A nanobody against an InsJ-like helix-turn-helix domain: single and paired changes at the interface

The site considered here poses a mixed chemical problem. Its helices present threonines and greasy side chains (Thr12, Thr13, Val15, Val16, Ile20, Val71) interspersed with acids (Glu11, Glu19, Glu72), and Asp10 sits in a loop at its edge. A binder must therefore cover hydrophobic ground while answering negative charge. The target is the insertion element IS150 protein InsJ-like helix-turn-helix domain-containing protein from Campylobacterales; domains of this fold commonly bind DNA. All structures and binding outcomes described here are computed by prediction models, not measured.

The target sequence is: MGKIKRLEIDETTSVVIREIIKEDHRYRVRKRANAILYKSQEYSVKEIANLLEVRADTVYEWICKYELEGVESFYDKQGRGRKSILKDSDADRIREQVINSPSVPVANAKVREKLKIFVHDNTLKNYLKKTQIELHKSKESTT

The binder is a nanobody, numbered sequentially along its chain, and the starting sequence is: EVQLVESGGGLVQAGGSLRLSCVASGIIYEDHILAWYRQPPGNERDWVATIYSNIKVYADSVKGRFTVSRDNAKNTLYLQMNSLEPEDTATYYCWDRDNRIWGQGTLVTVSS

Structure prediction before any mutation:
Amino acid sequence: MGKIKRLEIDETTSVVIREIIKEDHRYRVRKRANAILYKSQEYSVKEIANLLEVRADTVYEWICKYELEGVESFYDKQGRGRKSILKDSDADRIREQVINSPSVPVANAKVREKLKIFVHDNTLKNYLKKTQIELHKSKESTT
Amino acid sequence: EVQLVESGGGLVQAGGSLRLSCVASGIIYEDHILAWYRQPPGNERDWVATIYSNIKVYADSVKGRFTVSRDNAKNTLYLQMNSLEPEDTATYYCWDRDNRIWGQGTLVTVSS
């Protein structure tokens, strides 16, 4: 097993997550919140998967979505009325990973690998346009 | 840029009440995690209350006495403090976790 890093969660977020675990009537919401809390307590993905009786790749997906969307990731998209997996606050992290990429598909592969963000190429393309992240600025081909 | 300004602090007798306000200079969205902290004289900053959407969570030491709320139309976070005790004496700060911005604080002194 490779090196496992704990998820950093500040106190104000931790108290919200604990309240969701305690009070939300939807079992799936409580389960996703529990996975995040366990990860912040240095449990491995395998341990979390066993504790919550889900597959490890499900836990990995929940952690990646949480890192992208925060507490909103516990809720289904329809219930939120919002859809953005890529937030404006992610711009610096995404720029760092894609600055040398020759195309959107190559940039998106790095975003998946390095940031564990899983979006369609068009989603990333629109995000780069919105946040004015230029691929050609680092002498790569434009998208 | 968002700035936070607390007000409403002052000197109050034990058993009294105060309402603190924290006015933001910009938009505070419903999905922001907002909190009140306090720093007693000579001590570290302690968490008091958090609000996220309709979720309100309190430290055990203030539960039942303090109420956090917000008015999104006014970009204002409130802390209603009832049944104040001398141990509540502190500088109170508001915190916007999503913008990572603290206010400058407002002093509350509770005398016995």
């Amino acid at each position: 097993m490779g090196k496992i890093k704990r998820l950093e969660i500040d106190e104000t977020t931790s108290v919200v997550i604990r309240e969701i675990i305690k009070e939300d009537h939807r079992y799936r919401v409580r389960k996703r919140a529990n996975a995040i809390l366990y990860k912040s307590q240095e449990y491995s993905v395998k341990e979390i998967a066993n504790l919550l009786e889900v597959r490890a790749d499900t836990v990995y997906e929940w952690i990646c979505k949480y890192e992208l969307e925060g507490v909103e990731s516990f809720y289904d998209k329809q219930g939120r009325g919002r859809k953005s997996i890529l937030k404006d606050s992610d711009a610096d992290r995404i720029r760092e990973q894609v600055i040398n990429s020759p195309s959107v598909p190559v940039a998106n592969a790095k975003v998946r690998e390095k940031l564990k963000i899983f979006v369609h190429d068009n989603t990333l393309k629109n995000y780069l346009k919105k946040t004015q992240i230029e691929l050609h600025k680092s002498k790569e081909s434009t998208t | 840029e968002v700035q936070l300004v607390e007000s409403g602090g002052g000197l109050v007798q034990a058993g009294g009440s105060l309402r603190l306000s924290c006015v933001a200079s910009g938009i505070i969205y419903e999905d922001h995690i907002l909190a009140w902290y306090r720093q007693p004289p000579g001590n570290e900053r302690d968490w008091v209350a958090t609000i996220y959407s309709n979720i309100k969570v309190y430290a055990d030491s203030v539960k039942g006495r303090f109420t956090v709320s917000r008015d999104n139309a006014k970009n204002t976070l409130y802390l209603q403090m009832n049944s104040l005790e001398p141990e509540d004496t502190a500088t109170y700060y508001c915190w916007d976790r999503d913008n990572r911005i603290w206010g400058q604080g407002t002093l509350v002194t509770v005398s016995s």

In the starting model, binder residues Ile33, Ala35, Tyr37 and Trp95 lie against target Thr12, with Ile33 also reaching Thr13. Trp47 covers Glu11 and Val15, and Thr50 meets Val15. Tyr52 rests on Val16 and Val71 and hydrogen-bonds to Glu72, which Asp31 also touches. Ile55 covers Glu19 and Ile20, Val57 meets Glu19, and Arg97 forms a salt bridge with Asp10 and a hydrogen bond to Thr13. Each trial below is compared with the running best, which at first is this design.

With p.Ile33Phe, the association of this binder with the target is predicted to deteriorate severely. Ile33 sits in CDR1 against Thr12 and Thr13; the model gives no dependable placement for its replacement. Phenylalanine is bulkier and aromatic, and may not fit where the isoleucine did. The starting design remains the running best.

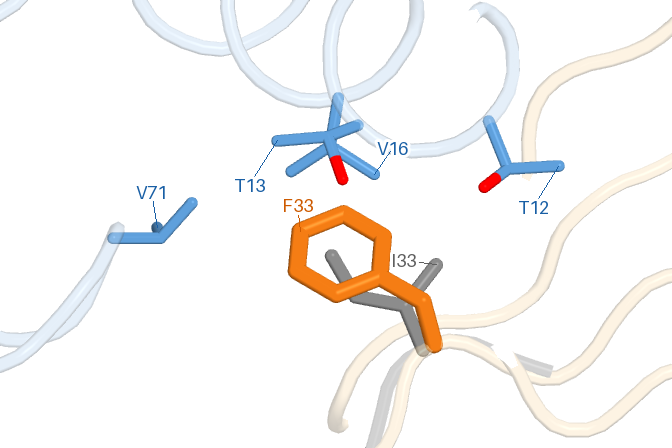
Close-up of p.Ile33Phe laid onto the earlier design's pose, with the old side chain gray, the new one orange and target residues Thr12, Thr13, Val16 and Val71 blue. In every panel, a dashed line is a polar contact in that particular model; the text follows the consensus of the predictions, so the two can differ.

With p.Arg97Lys in place, the target is predicted to be engaged far worse than by the running best. Arg97, in CDR3, pairs with Asp10 and hydrogen-bonds to Thr13. Lysine keeps the positive charge, so charge alone is probably not enough here; arginine's larger polar group can make more hydrogen bonds. The new side chain's own contacts cannot be read reliably, and the change is dropped.

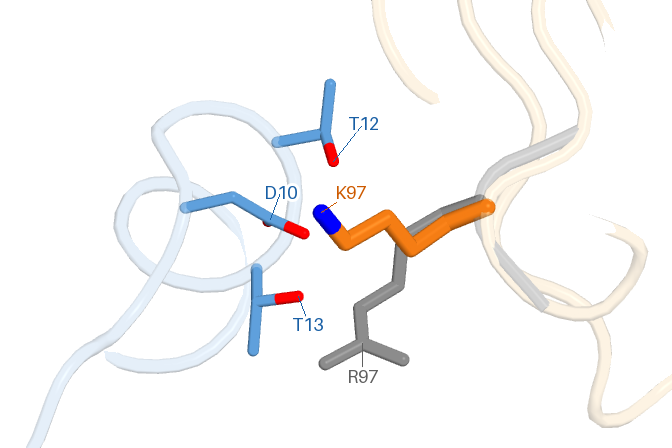
Close-up of p.Arg97Lys laid onto the earlier design's pose, with target residues Asp10, Thr12 and Thr13.

Introduce p.Tyr52Glu + p.Val57Lys and what you get is a predicted decline in binding. Both positions are in CDR2: Tyr52 covers Val16 and Val71 and hydrogen-bonds to Glu72, while Val57 lies on Glu19. A glutamate at 52 would bring a second negative charge towards Glu72, a plausible cost, though the pair does not show how much each change contributes. The new pose is uncertain, and the running best stands.

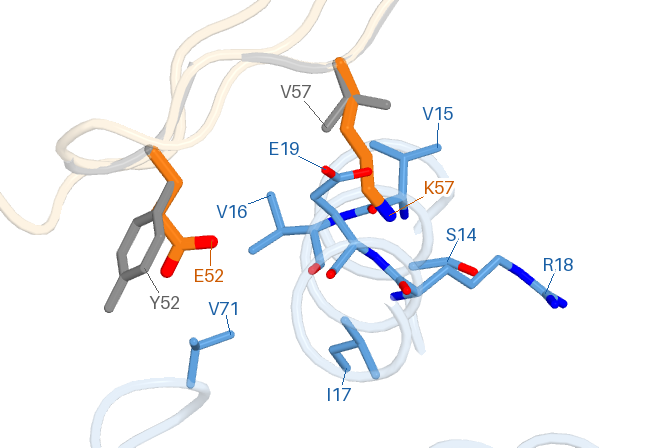
Close-up of p.Tyr52Glu + p.Val57Lys laid onto the earlier design's pose, with target residues including Val16, Glu19 and Val71.

For p.Ala35Ile + p.Tyr52Phe, the predicted binding outlook is strongly negative. Ala35 is a small CDR1 residue against Thr12, and isoleucine enlarges it. Phenylalanine at 52 keeps the aromatic ring but lacks the hydroxyl, so it cannot preserve the hydrogen bond to Glu72, which may be part of the loss. The model does not settle on a trustworthy pose, and neither change is kept.

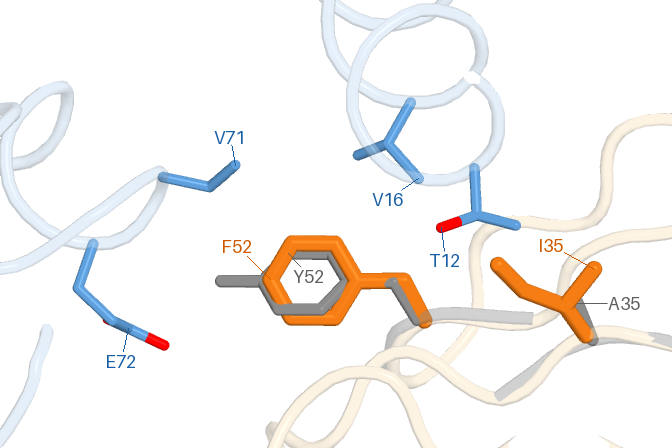
Close-up of p.Ala35Ile + p.Tyr52Phe laid onto the earlier design's pose, with target residues Thr12, Val16, Val71 and Glu72.

With p.Tyr52Leu + p.Val57Thr, the association of this binder with the target is again predicted to deteriorate severely. Leucine is hydrophobic enough for Val16 and Val71, but it has neither the ring nor the hydroxyl that serves Glu72. Threonine at 57 also makes the side chain facing Glu19 more polar. The two effects cannot be separated, the new contacts are unclear, and the running best is unchanged.

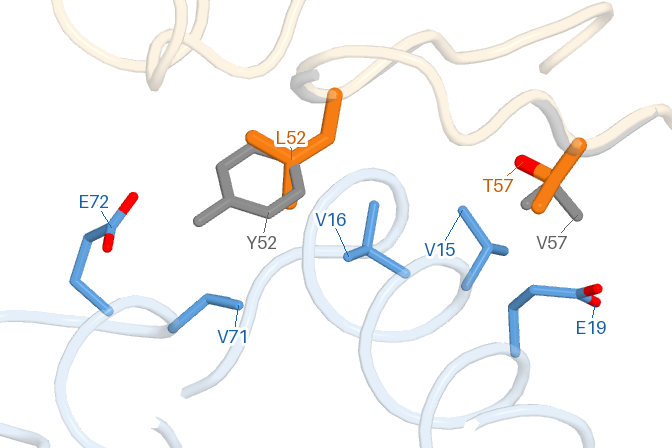
Close-up of p.Tyr52Leu + p.Val57Thr laid onto the earlier design's pose, with target residues Val15, Val16, Glu19, Val71 and Glu72.

With p.Glu30Asp in place, the target is predicted to be engaged worse than by the running best. Glu30 is in CDR1 and has no lasting contact with the target, and the change keeps its negative charge while shortening the side chain. The contacts do not explain the result. Glutamate stays at 30.

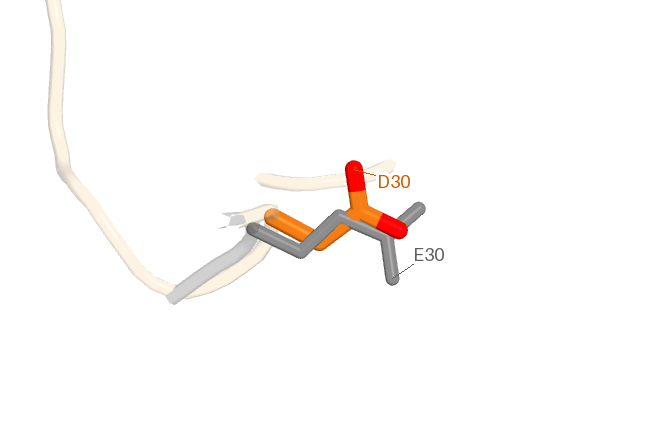
Close-up of p.Glu30Asp laid onto the earlier design's pose, with no target residue near enough to be drawn.

Introduce p.Tyr29Leu + p.Arg100Lys and what you get is a predicted improvement in binding. Neither residue, one in CDR1 and the other in CDR3, touches the target steadily before or after. The one recorded difference is that the binder's Asp31 no longer rests against Glu72; as both are acids, this may relieve some repulsion. Both changes are carried forward in the new running best.

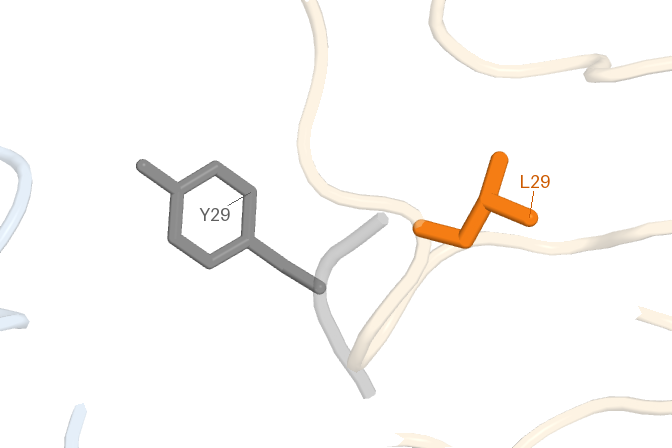
Close-up of p.Tyr29Leu with the old binder laid onto the new pose, and no target residue near enough to be drawn.

For p.Glu30Gln + p.Tyr52Lys, the predicted binding outlook is strongly negative. Position 30 remains away from the target, while Tyr52 still covers Val16 and Val71 and bonds to Glu72. Lysine's charge is opposite to that of Glu72, yet it offers no aromatic surface to the valines, which may outweigh the attraction. No firm pose emerges, and the running best keeps Glu30 and Tyr52.

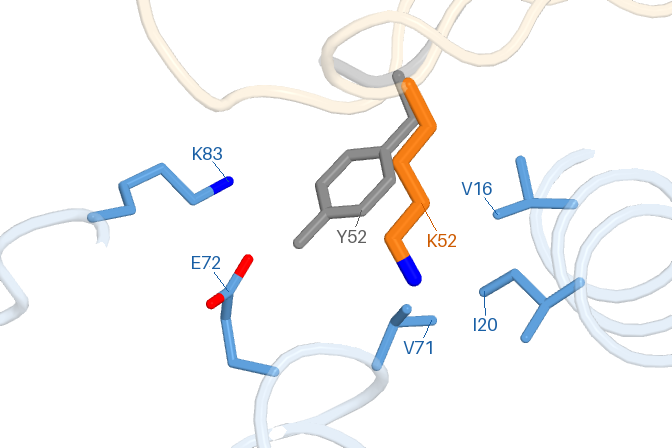
Close-up of p.Tyr52Lys laid onto the earlier design's pose, with target residues Val16, Ile20, Val71, Glu72 and Lys83.

With p.Ala35Lys + p.Thr50Gln, the association of this binder with the target is predicted to deteriorate. Ala35 meets Thr12, and Thr50, in CDR2, meets Val15. Both replacements are longer and strongly polar, which probably suits these close, partly greasy contacts poorly. Their actual placement is uncertain, and both are set aside.

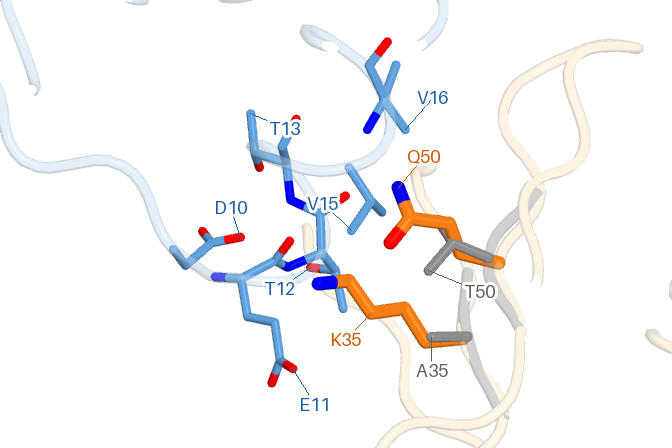
Close-up of p.Ala35Lys + p.Thr50Gln laid onto the earlier design's pose, with target residues including Glu11, Thr12 and Val15.

With p.Ile33Lys + p.Arg97Gln in place, the target is predicted to be engaged far worse than by the running best. Lysine puts a charge where isoleucine met Thr12 and Thr13, and glutamine, being neutral, cannot form arginine's salt bridge with Asp10. Either could be costly, and the pair does not tell them apart. The model is unsure of the new arrangement, and the running best stands.

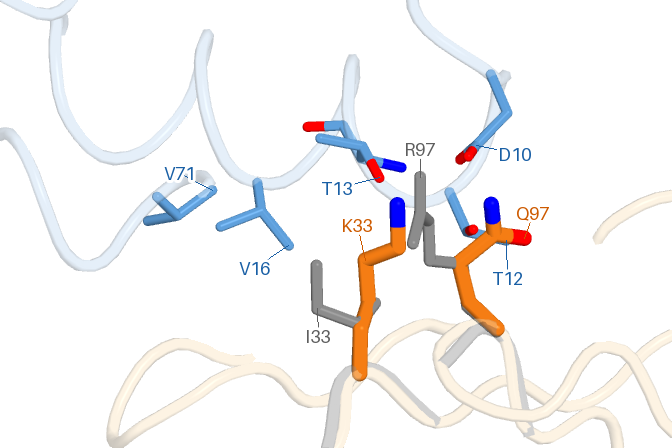
Close-up of p.Ile33Lys + p.Arg97Gln laid onto the earlier design's pose, with target residues Asp10, Thr12, Thr13, Val16 and Val71.

Introduce p.Asp31Tyr + p.Ser53Arg and what you get is a predicted improvement in binding. Neither original side chain holds a steady contact. Afterwards Tyr31 lies on Gly81, while Arg53, in CDR2, forms a salt bridge with Glu72, covers Tyr75 and hydrogen-bonds to the backbone of Gly79. The pose shifts: Ile33 gains Val71 and Tyr52 gains Tyr75, while Tyr37 and Trp47 lose contacts with Glu11. Exchanging an acid for a neutral residue and adding a base beside Glu72 makes sense by charge, though the credit is shared. Both changes are carried forward.

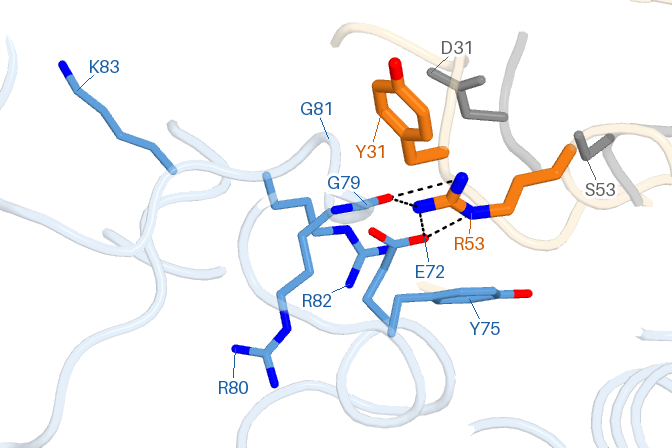
Close-up of p.Asp31Tyr + p.Ser53Arg, with target residues including Glu72, Tyr75, Gly79 and Gly81.

For p.Tyr31Asn + p.Ala35His, the predicted binding outlook is negative. Asn31 leaves Gly81 and lies on Glu72 instead, and His35 sits more firmly on Thr12 than alanine did. In the shifted pose, however, Ile33 loses its own contact with Thr12. The larger histidine may be displacing its neighbor, so one contact is gained at another's expense. Tyr31 and Ala35 are retained.

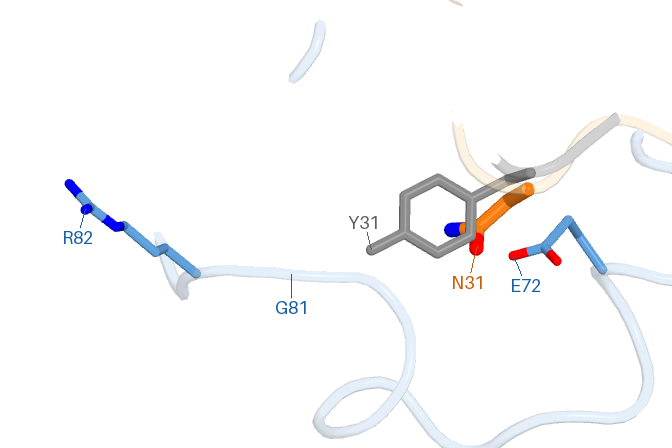
Close-up of p.Tyr31Asn, with target residues Glu72, Gly81 and Arg82.

With p.Arg53His + p.Val57Ser, the association of this binder with the target is predicted to deteriorate severely. Arg53 gives up its salt bridge with Glu72 and its contacts with Tyr75 and Gly79; His53 only grazes Glu72 and Lys87. Ser57 has a looser hold on Glu19 than valine had. Ile33 also loses Val71, although Tyr37 regains a hydrogen bond to Glu11. Losing the strong positive charge beside Glu72 is a likely contributor, but the serine may matter too. The running best is unchanged.

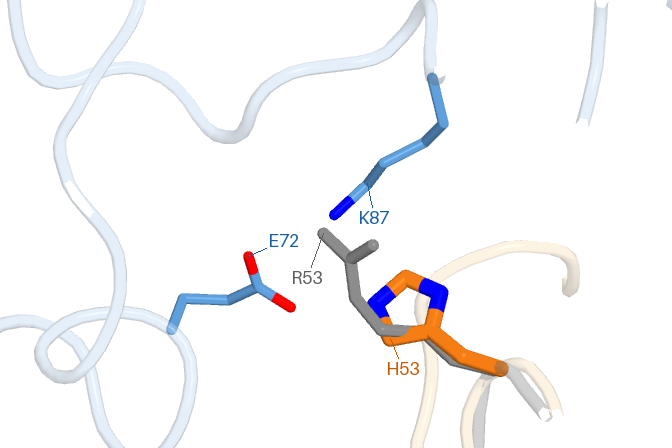
Close-up of p.Arg53His with the old binder laid onto the new pose, and target residues Glu72 and Lys87.

With p.His32Phe + p.Ile33Tyr in place, the target is predicted to be engaged far worse than by the running best. His32 covers Lys116, a contact phenylalanine does not keep. Tyr33 gains a hydrogen bond to Thr13 and stays on Val16 and Val71, but leaves Thr12. Trp47 and Thr50 pick up contacts with Thr12 and Val16, while Tyr52 loses Val16 and Arg97 no longer lies snugly on Asp10. The bulkier residue at 33 may be disturbing its surroundings, and neither change is kept.

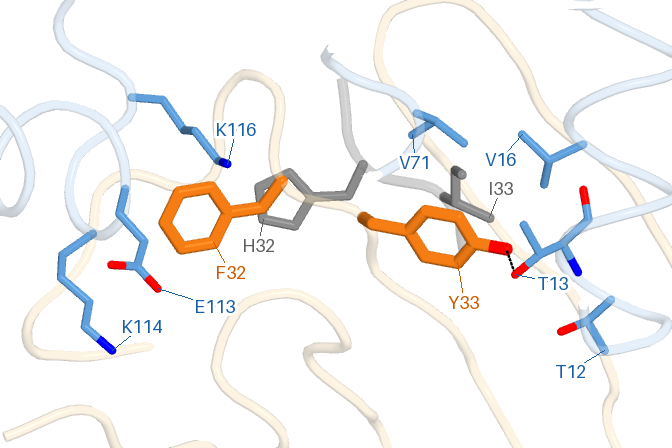
Close-up of p.His32Phe + p.Ile33Tyr, with target residues including Thr12, Thr13, Val16, Val71 and Lys116.

Introduce p.Asn99Arg and what you get is a predicted improvement in binding. Residue 99, in CDR3, has no steady contact with the target as asparagine or as arginine. The pose shifts and Tyr37 regains its hydrogen bond to Glu11, but how a change at 99 would bring this about is not evident from the contacts. Arg99 is carried forward.

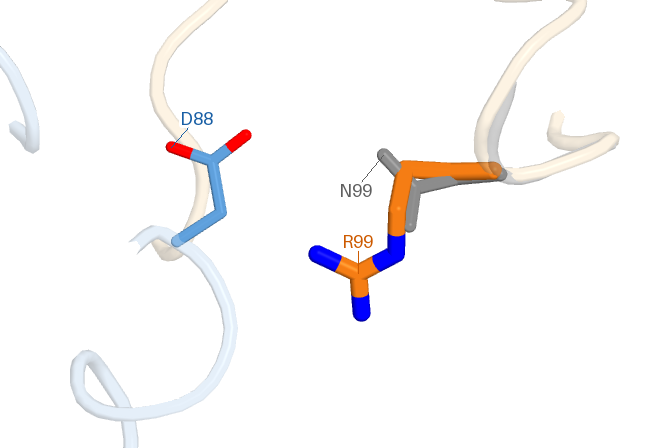
Close-up of p.Asn99Arg with the old binder laid onto the new pose, and target residue Asp88.

For p.Gly26Ala + p.Leu29Tyr, the predicted binding outlook is positive. Both CDR1 positions stay clear of the target, and the second change restores the tyrosine of the starting design. In the shifted pose Val57 gains Val15 while Ile33 loses Val16, a trade that does not clearly account for the gain. Both changes enter the running best.

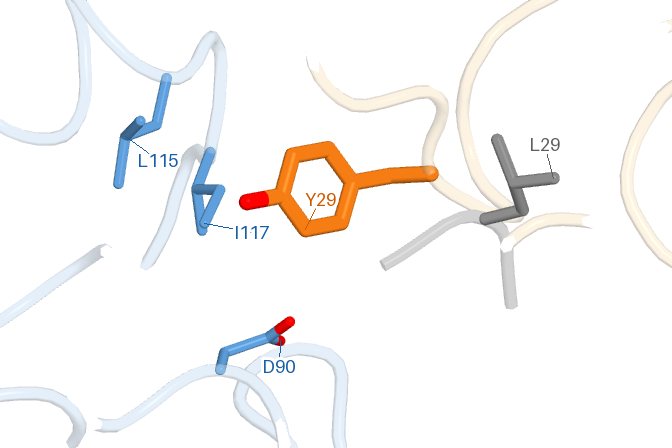
Close-up of p.Leu29Tyr, with target residues Asp90, Leu115 and Ile117.

This last design is the overall best, predicted to bind far better than the starting one. It differs from the start by p.Gly26Ala, p.Asp31Tyr, p.Ser53Arg, p.Asn99Arg and p.Arg100Lys, and its modelled interface is confident. Its sequence is: EVQLVESGGGLVQAGGSLRLSCVASAIIYEYHILAWYRQPPGNERDWVATIYRNIKVYADSVKGRFTVSRDNAKNTLYLQMNSLEPEDTATYYCWDRDRKIWGQGTLVTVSS

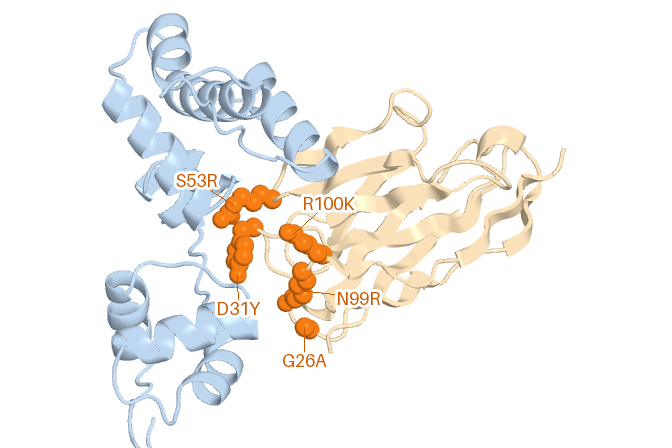
The whole final complex, with the target pale blue, the binder pale orange and the side chains that differ from the start shown as orange spheres.

Taken together, the predictions favor a binder that matches this site's greasy patches and its acids separately. Against Thr12 and Thr13, position 33 favors isoleucine: phenylalanine fails alone, and lysine and tyrosine fail in pairs. Position 35 favors a small alanine, since isoleucine, lysine and histidine all accompany losses. Position 52 favors tyrosine, which joins an aromatic surface for Val16 and Val71 to a hydrogen bond with Glu72; glutamate, phenylalanine, leucine and lysine each do worse, though always alongside another change.

For the acids, arginine at 97 is the clearest preference, as even lysine is predicted to weaken the contact with Asp10 and Thr13. Arginine at 53 suits Glu72, and a neutral aromatic at 31, which in the final model lies on Glu72 and Ile85, appears preferable to an acid; these two arrived together, so their shares remain unknown. Valine at 57 and threonine at 50 are also favored, on paired evidence only. Tyr37, Trp47, Ile55 and Trp95 carry contacts too, but were never varied.

What to avoid, then, is added acid near Glu72, bulk or charge at 33 and 35, and the loss of arginine at 97. Positions away from the contacts still count: aspartate at 30 is unfavorable and arginine at 99 favorable, for reasons the contacts do not reveal. Position 29 teaches caution, since leucine and tyrosine each arrive in a pair predicted to improve binding.